Scientist: The target is an immunity protein from Enterobacterales, possibly just one domain of it: MIDLDRLAKEENISDVIAFLVRGEGGFGYPQMDRFFSRHNFSVIGNGEFIRVFEQLRQNGIVVWGDKMLVKKGPNWKEPKFVTEKKYGIE

The starting binder is a nanobody: QVQLVETGGGLVQAGGSLRLSCVASGGTSGIYTMGWFRQAPGKERDFVAGIRWDDGSTYYQDSVKGRFTISRDNAKNTVYLQMNSLKPEDTAVYYCKALLFYGGTPSNYELVWGRGTLVTVSS

This is the structural model for those sequences.
């Protein structure tokens, strides 16, 4: 069982966004916003989430899919906390 | 342009209560979240409580859980912070913040801060 509160609060939100979109189907932007609202609201409330998301999009880490879907971009990389197996994620 | 006005600050003894209000005016149709932050003298502005406008979900900093309650009145575009069991460490200027999200794109957002309202808790 993954500790999502700990992941959302301790990790770089850029890495958390990269993690959320790692699946083949990507991850919806509204669902991403709800994830942070649930597990680390301050980054929503202070605008950090939106600023970091735009940086990742501009840097090719994520791209838009259809209907506000967010997908891996050409410069996407596995987040460090995944490669280090910090939360037992494969 | 959206403007936020806080009211309800003042001087109160430890153990007392205050209710803060924040009224949003202007083009408020895009409100996505609203919340409260506070800044004690010599410290950085810190998150207190927030509310998500679409479903009313609320979130709190751990140090205020069980003592503070955020709520809203959609008809008045107003968010409230009920502060109970106040401690001297709650002394700060309290700021209302709104995040507005326009259109269907995340790059079209606005962050708005209020002017703040002073809360002083005497021992």
């Amino acid at each position: 069982m993954i500790d999502l509160d700990r992941l959302a609060k301790e990790e770089n939100i850029s890495d958390v966004i990269a993690f959320l979109v790692r699946g083949e189907g990507g991850f919806g932007y509204p669902q991403m916003d709800r994830f942070f609202s649930r597990h680390n609201f301050s980054v929503i409330g202070n605008g950090e989430f939106i600023r970091v998301f735009e940086q990742l999009r501009q840097n090719g880490i994520v791209v838009w899919g259809d209907k506000m879907l967010v997908k891996k971009g050409p410069n996407w990389k596995e987040p460090k906390f995944v490669t280090e197996k910090k939360y037992g994620i494969e | 342009q959206v403007q936020l006005v806080e009211t309800g600050g003042g001087l109160v003894q430890a153990g007392g209560s205050l209710r803060l209000s924040c009224v949003a005016s202007g083009g408020t149709s895009g409100i996505y979240t609203m919340g409260w932050f506070r800044q004690a003298p010599g410290k950085e502005r810190d998150f207190v409580a927030g509310i998500r406008w679409d479903d009313g979900s609320t979130y709190y900093q751990d140090s205020v859980k069980g003592r503070f309650t955020i709520s809203r009145d959609n008809a008045k575009n107003t968010v409230y912070l009920q502060m109970n069991s106040l401690k001297p460490e709650d002394t700060a200027v309290y700021y209302c913040k709104a995040l507005l999200f326009y259109g269907g794109t995340p790059s079209n957002y606005e962050l708005v801060w209020g002017r703040g309202t002073l809360v002083t808790v005497s021992s």

Where is the site?

Colleague: It lies mostly on the target's helices, between Y29 and R57, together with W64 on a strand and G47 and M68 in loops. Numbering runs sequentially along each chain, with no antibody scheme. Nothing here comes from an assay, and all structures and binding effects are a model's predictions.

Scientist: What does S107Y/L111F do in the binder's CDR3?

Colleague: The starting nanobody has no reliable pose, so neither old residue has known partners. The pair is expected to hurt. The pose stays uncertain, leaving no contacts to explain why.

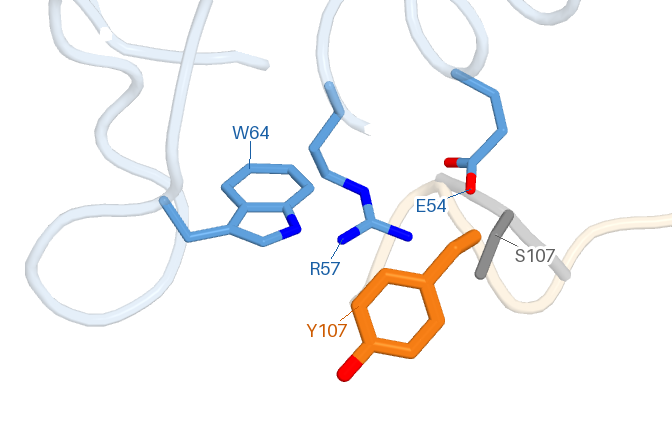
S107Y near target E54, R57 and W64, with the old side chain gray, the new one orange and target residues blue. Each close-up shows one of several predicted models, with close polar atoms joined by dashes; the description keeps to bonds found in a majority of the models.

Scientist: And R52D, in CDR2?

Colleague: The arginine likewise has no dependable contacts. Reversing its charge is expected to hurt, and the binder still finds no convincing placement.

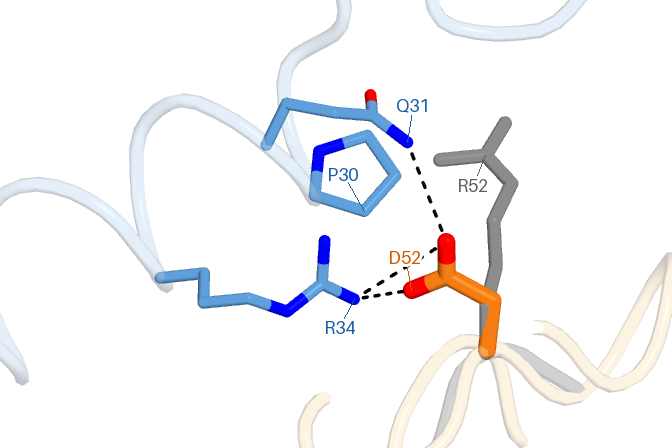
R52D near target P30, Q31 and R34, with the old binder overlaid on the new pose.

Scientist: What about L99R, in CDR3?

Colleague: The leucine's partners are also unknown. An arginine here is expected to hurt, though without a trustworthy pose the cause is unclear. The starting design remains the parent sequence.

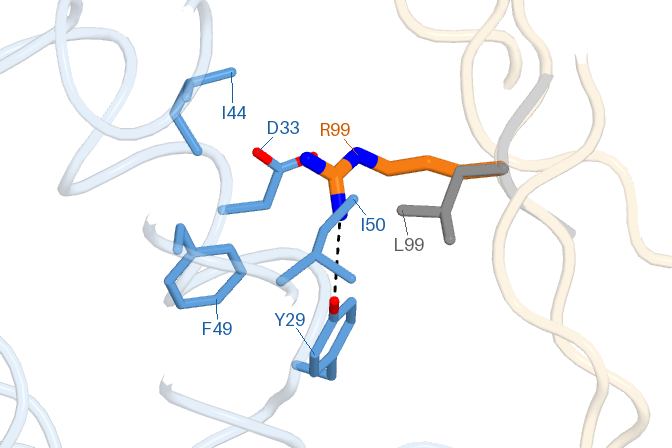
L99R near target Y29, D33, I44, F49 and I50, with the old binder overlaid on the new pose.

Scientist: How does Y59H/K97S fare?

Colleague: Neither Y59 in CDR2 nor K97 in CDR3 has an established contact. Together the replacements are expected to help greatly, and this variant becomes the parent sequence. A credible pose appears: H59 hydrogen-bonds to the backbone of target S37 and rests against F41, while S97 grazes target G45. Removing a long, charged lysine may let the helix come closer, but the credit cannot be divided between the two.

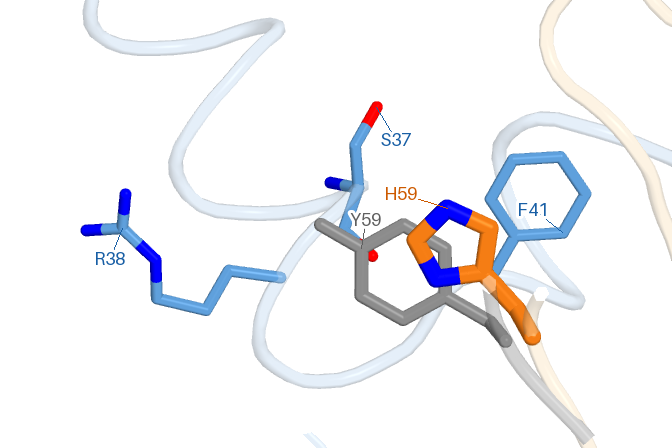
Y59H beside target S37, R38 and F41.

Scientist: The binder's L111, in CDR3, leans on target N46. What does L111I do?

Colleague: It is expected to make little difference, so leucine stays. Isoleucine touches target G47 as well as N46, but it is similar in size and greasiness and probably does much the same job.

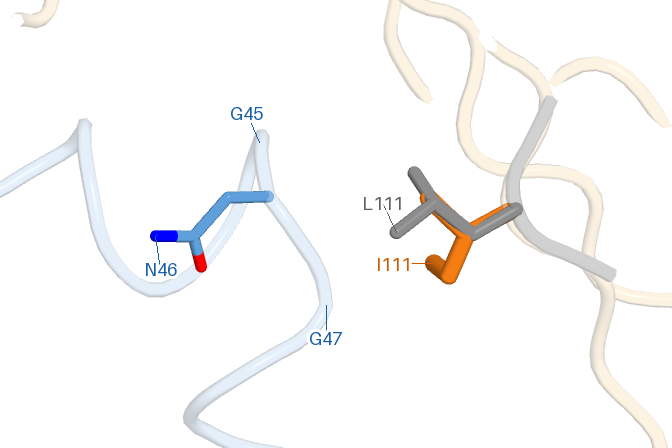
L111I beside target G45, N46 and G47.

Scientist: In CDR2, D54 forms a salt bridge with target R34. What happens with D54S?

Colleague: That replacement is expected to hurt. Serine holds no lasting contact. Elsewhere, binder P106 meets target I50 and binder S107 hydrogen-bonds to target E54 and R57, but those gains apparently cannot repay the lost charge pair.

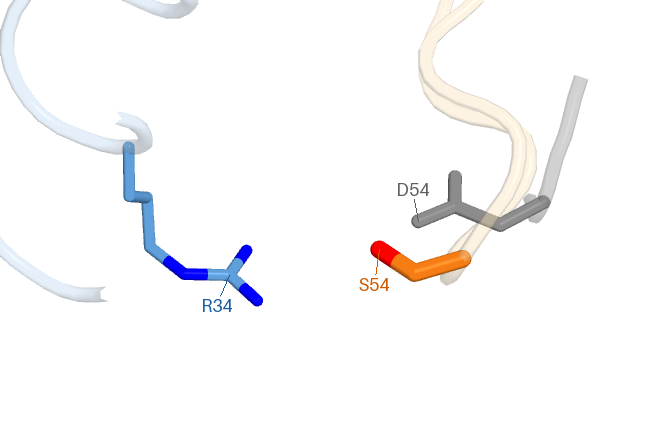
D54S beside target R34.

Scientist: And R52S?

Colleague: The binder's R52 makes a salt bridge with target D33, hydrogen-bonds to S37 and lies against F41, despite the like charge of R34 nearby. Serine is expected to hurt badly. The pose becomes unreliable again, probably because so short a side chain cannot span those partners.

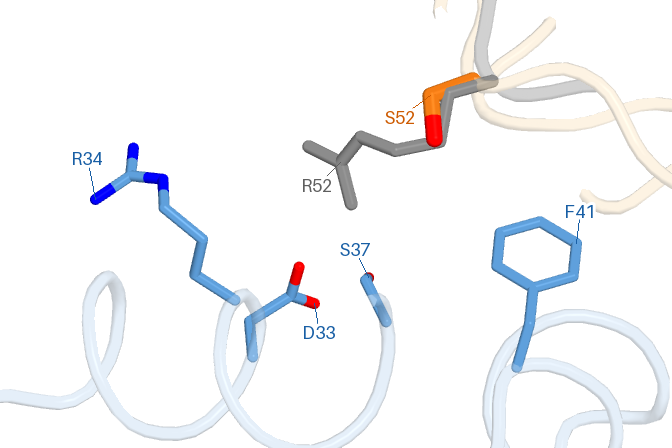
R52S near target D33, R34, S37 and F41.

Scientist: Y32, in CDR1, hydrogen-bonds to target D33, and L111 still rests on target N46. What about Y32N/L111Y?

Colleague: The combination is expected to hurt. N32 has no stable partner. Y111 covers target G45, N46 and G47 and hydrogen-bonds to the backbone of the first two. Binder S97, P106 and S107 also gain contacts, with target G45, M68 and E54 respectively. Losing the D33 bond is a plausible cause, though neither replacement is isolated.

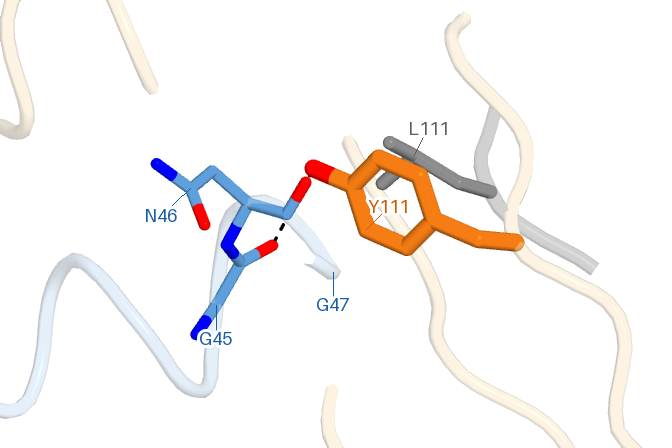
L111Y beside target G45, N46 and G47.

Scientist: What of D54K/L111F, changing the residues that meet target R34 and N46?

Colleague: This variant is expected to hurt, so the parent sequence stands. K54 finds no lasting contact, and binder H59 loses its bond to target S37. F111 spreads over target G45, N46 and G47, while binder S97 and S107 gain hydrogen bonds. Given the D54S result, I suspect the lysine, which gives up the salt bridge and brings a positive charge toward R34.

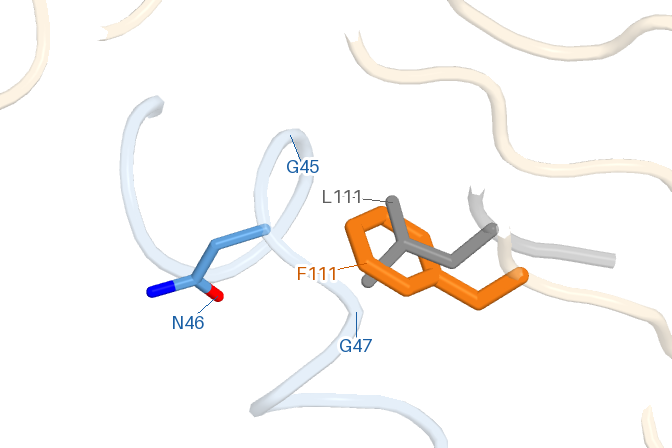
L111F, from D54K/L111F, beside target G45, N46 and G47.

Scientist: Back at the tyrosine that bonds to target D33, what does Y32H do?

Colleague: It is expected to help a great deal, and it joins the parent sequence. Histidine keeps the D33 hydrogen bond, and binder P106 gains contact with target I50. The smaller ring may make the bond with a better fit, but the contacts alone don't explain so large a gain.

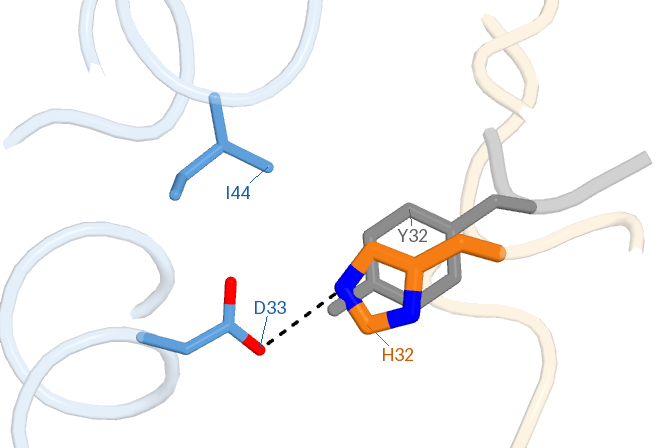
Y32H beside target D33 and I44.

Scientist: The binder's S57, in CDR2, has no persistent target contact. How about S57G?

Colleague: Expected binding is about the same, and serine stays. Glycine makes no steady contact either, so this side chain probably contributes little.

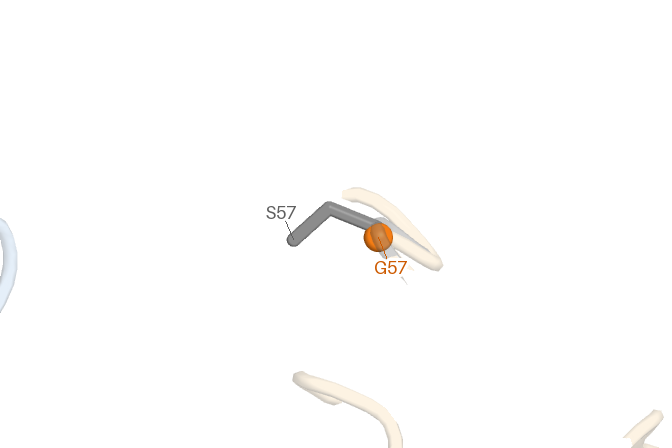
S57G, with no target residue close enough to draw.

Scientist: S107, in CDR3, just brushes target E54. And S107H?

Colleague: It is expected neither to help nor to hurt appreciably, and is not carried forward. Histidine lies against target W64 and hydrogen-bonds to it, a reminder that a new contact need not bring a predicted gain.

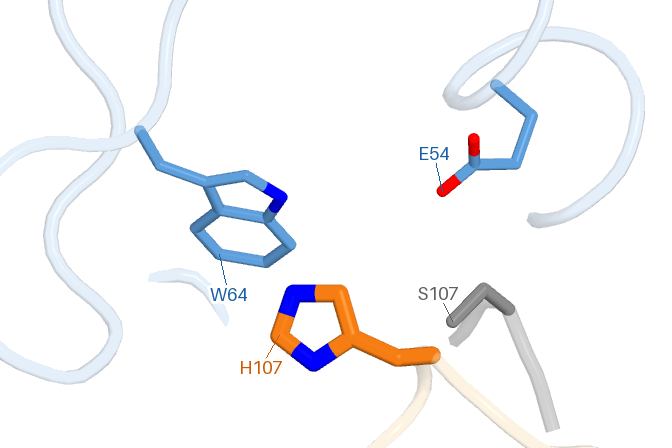
S107H beside target E54 and W64.

Scientist: What about H32Y/R52K?

Colleague: Both old residues engage target D33, H32 by a hydrogen bond and R52 by a salt bridge; R52 also bonds to S37 and sits near R34. The pair is expected to hurt severely. Y32 and K52 keep the D33 and S37 bonds, and K52 touches F41, but binder D54 loses its salt bridge with target R34. Undoing Y32H could account for much of the drop, so lysine cannot be judged on its own.

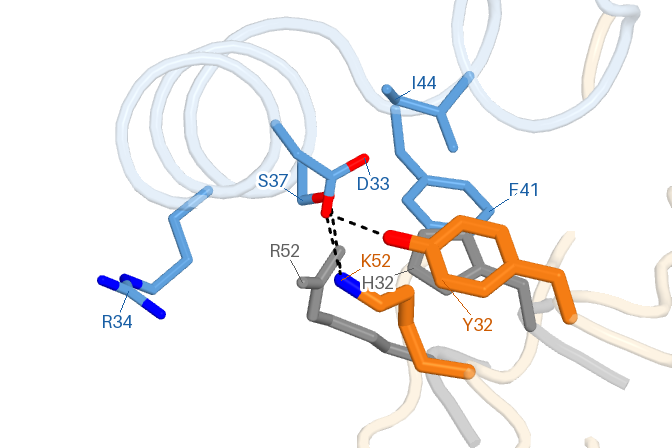
H32Y/R52K near target D33, R34, S37, F41 and I44.

Scientist: Y109, in CDR3, sits against target I50. What does Y109L do?

Colleague: Leucine is expected to hurt considerably, so tyrosine stays. The new residue still touches I50, and the contacts leave the loss unexplained. Perhaps the broad ring covers the helix or supports CDR3 in a way leucine cannot.

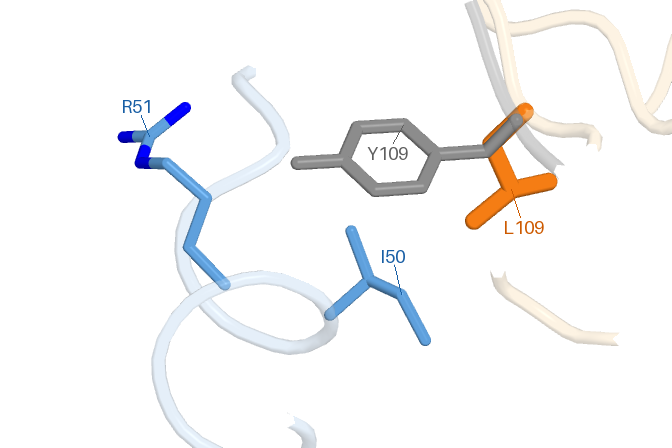
Y109L beside target I50 and R51.

Scientist: And L111F alone, replacing the leucine on target N46?

Colleague: By itself it is expected to help, and it enters the parent sequence. The ring covers target G45, N46 and G47. Binder S97 bonds to the G45 backbone, binder T33 meets target I44, and binder L99 takes up contact with target I50 as P106 lets go. Glycines leave backbone exposed, which probably suits a flat ring. The earlier losses with F111 may therefore reflect its companion replacements or the different background.

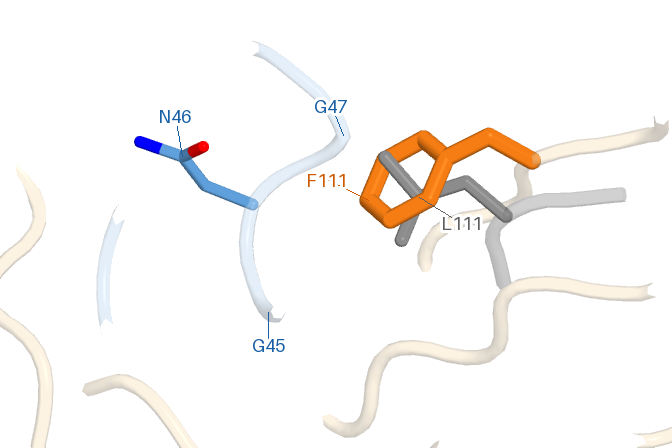
L111F beside target G45, N46 and G47.

Scientist: R52 now pairs with target D33, bonds to S37 and presses against the like-charged R34. What happens with R52Y?

Colleague: Little change is expected, and arginine stays. Tyrosine hydrogen-bonds to target D33 and S37 and lies against both, plus R34 and F41. Binder F101 gains target Y29, while binder T33 loses its I44 contact and H59 its S37 bond. Broader packing and relief from charge repulsion may offset the missing salt bridge.

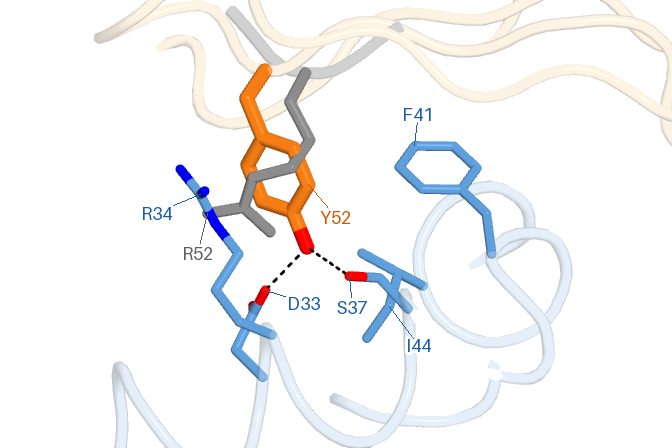
R52Y near target D33, R34, S37, F41 and I44.

Scientist: F101, in CDR3, rests on target I50. What about F101L?

Colleague: The expected effect is roughly neutral, so phenylalanine stays. Leucine only skims I50. Binder P106 shifts from target M68 onto I50 and F53, binder R52 gains target F41, and binder S107 loses its bond to target E54. The neighbors seem to compensate for the smaller side chain.

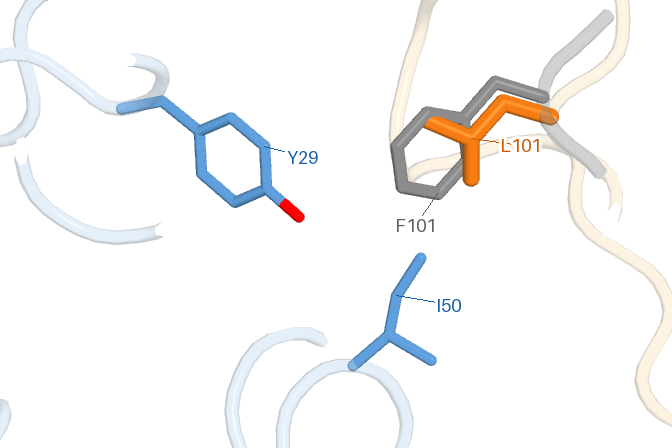
F101L near target Y29 and I50.

Scientist: Which design comes out best overall?

Colleague: The one carrying Y32H/Y59H/K97S/L111F, which has a confidently modelled interface and is expected to bind far better than the start: QVQLVETGGGLVQAGGSLRLSCVASGGTSGIHTMGWFRQAPGKERDFVAGIRWDDGSTHYQDSVKGRFTISRDNAKNTVYLQMNSLKPEDTAVYYCSALLFYGGTPSNYEFVWGRGTLVTVSS

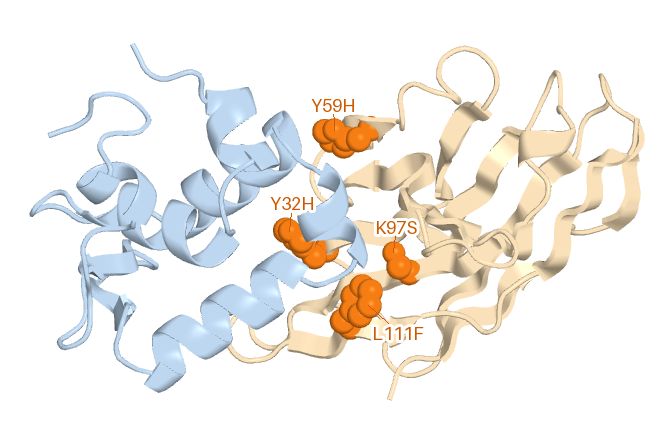
The final complex, with the target pale blue, the binder pale orange and side chains that differ from the start as orange spheres.

Scientist: So what does this target want from a binder?

Colleague: Around target D33, R34 and S37, the predictions favor histidine at binder position 32, a large hydrogen-bonding residue such as arginine or tyrosine at 52, and aspartate at 54, which joins D55 in pairing with R34. They favor H59 and S97 as a pair, reaching the backbone of target S37 and G45.

Over target G45 to G47 they favor phenylalanine at 111, with the binder's framework F37 and W113 also touching N46 and its F47 covering target F41 and S42. At target I50 they favor keeping tyrosine at 109, alongside L99 and F101. Binder P106 and S107 complete the interface around target W64, while binder positions 57, 101 and 107 tolerate the single replacements tried in the final pose.

The predictions argue against shrinking 52 to serine, removing or reversing the charge at 54, returning 32 to tyrosine, or trading the ring at 109 for leucine. Extra contacts elsewhere do not reliably make up for a lost anchor.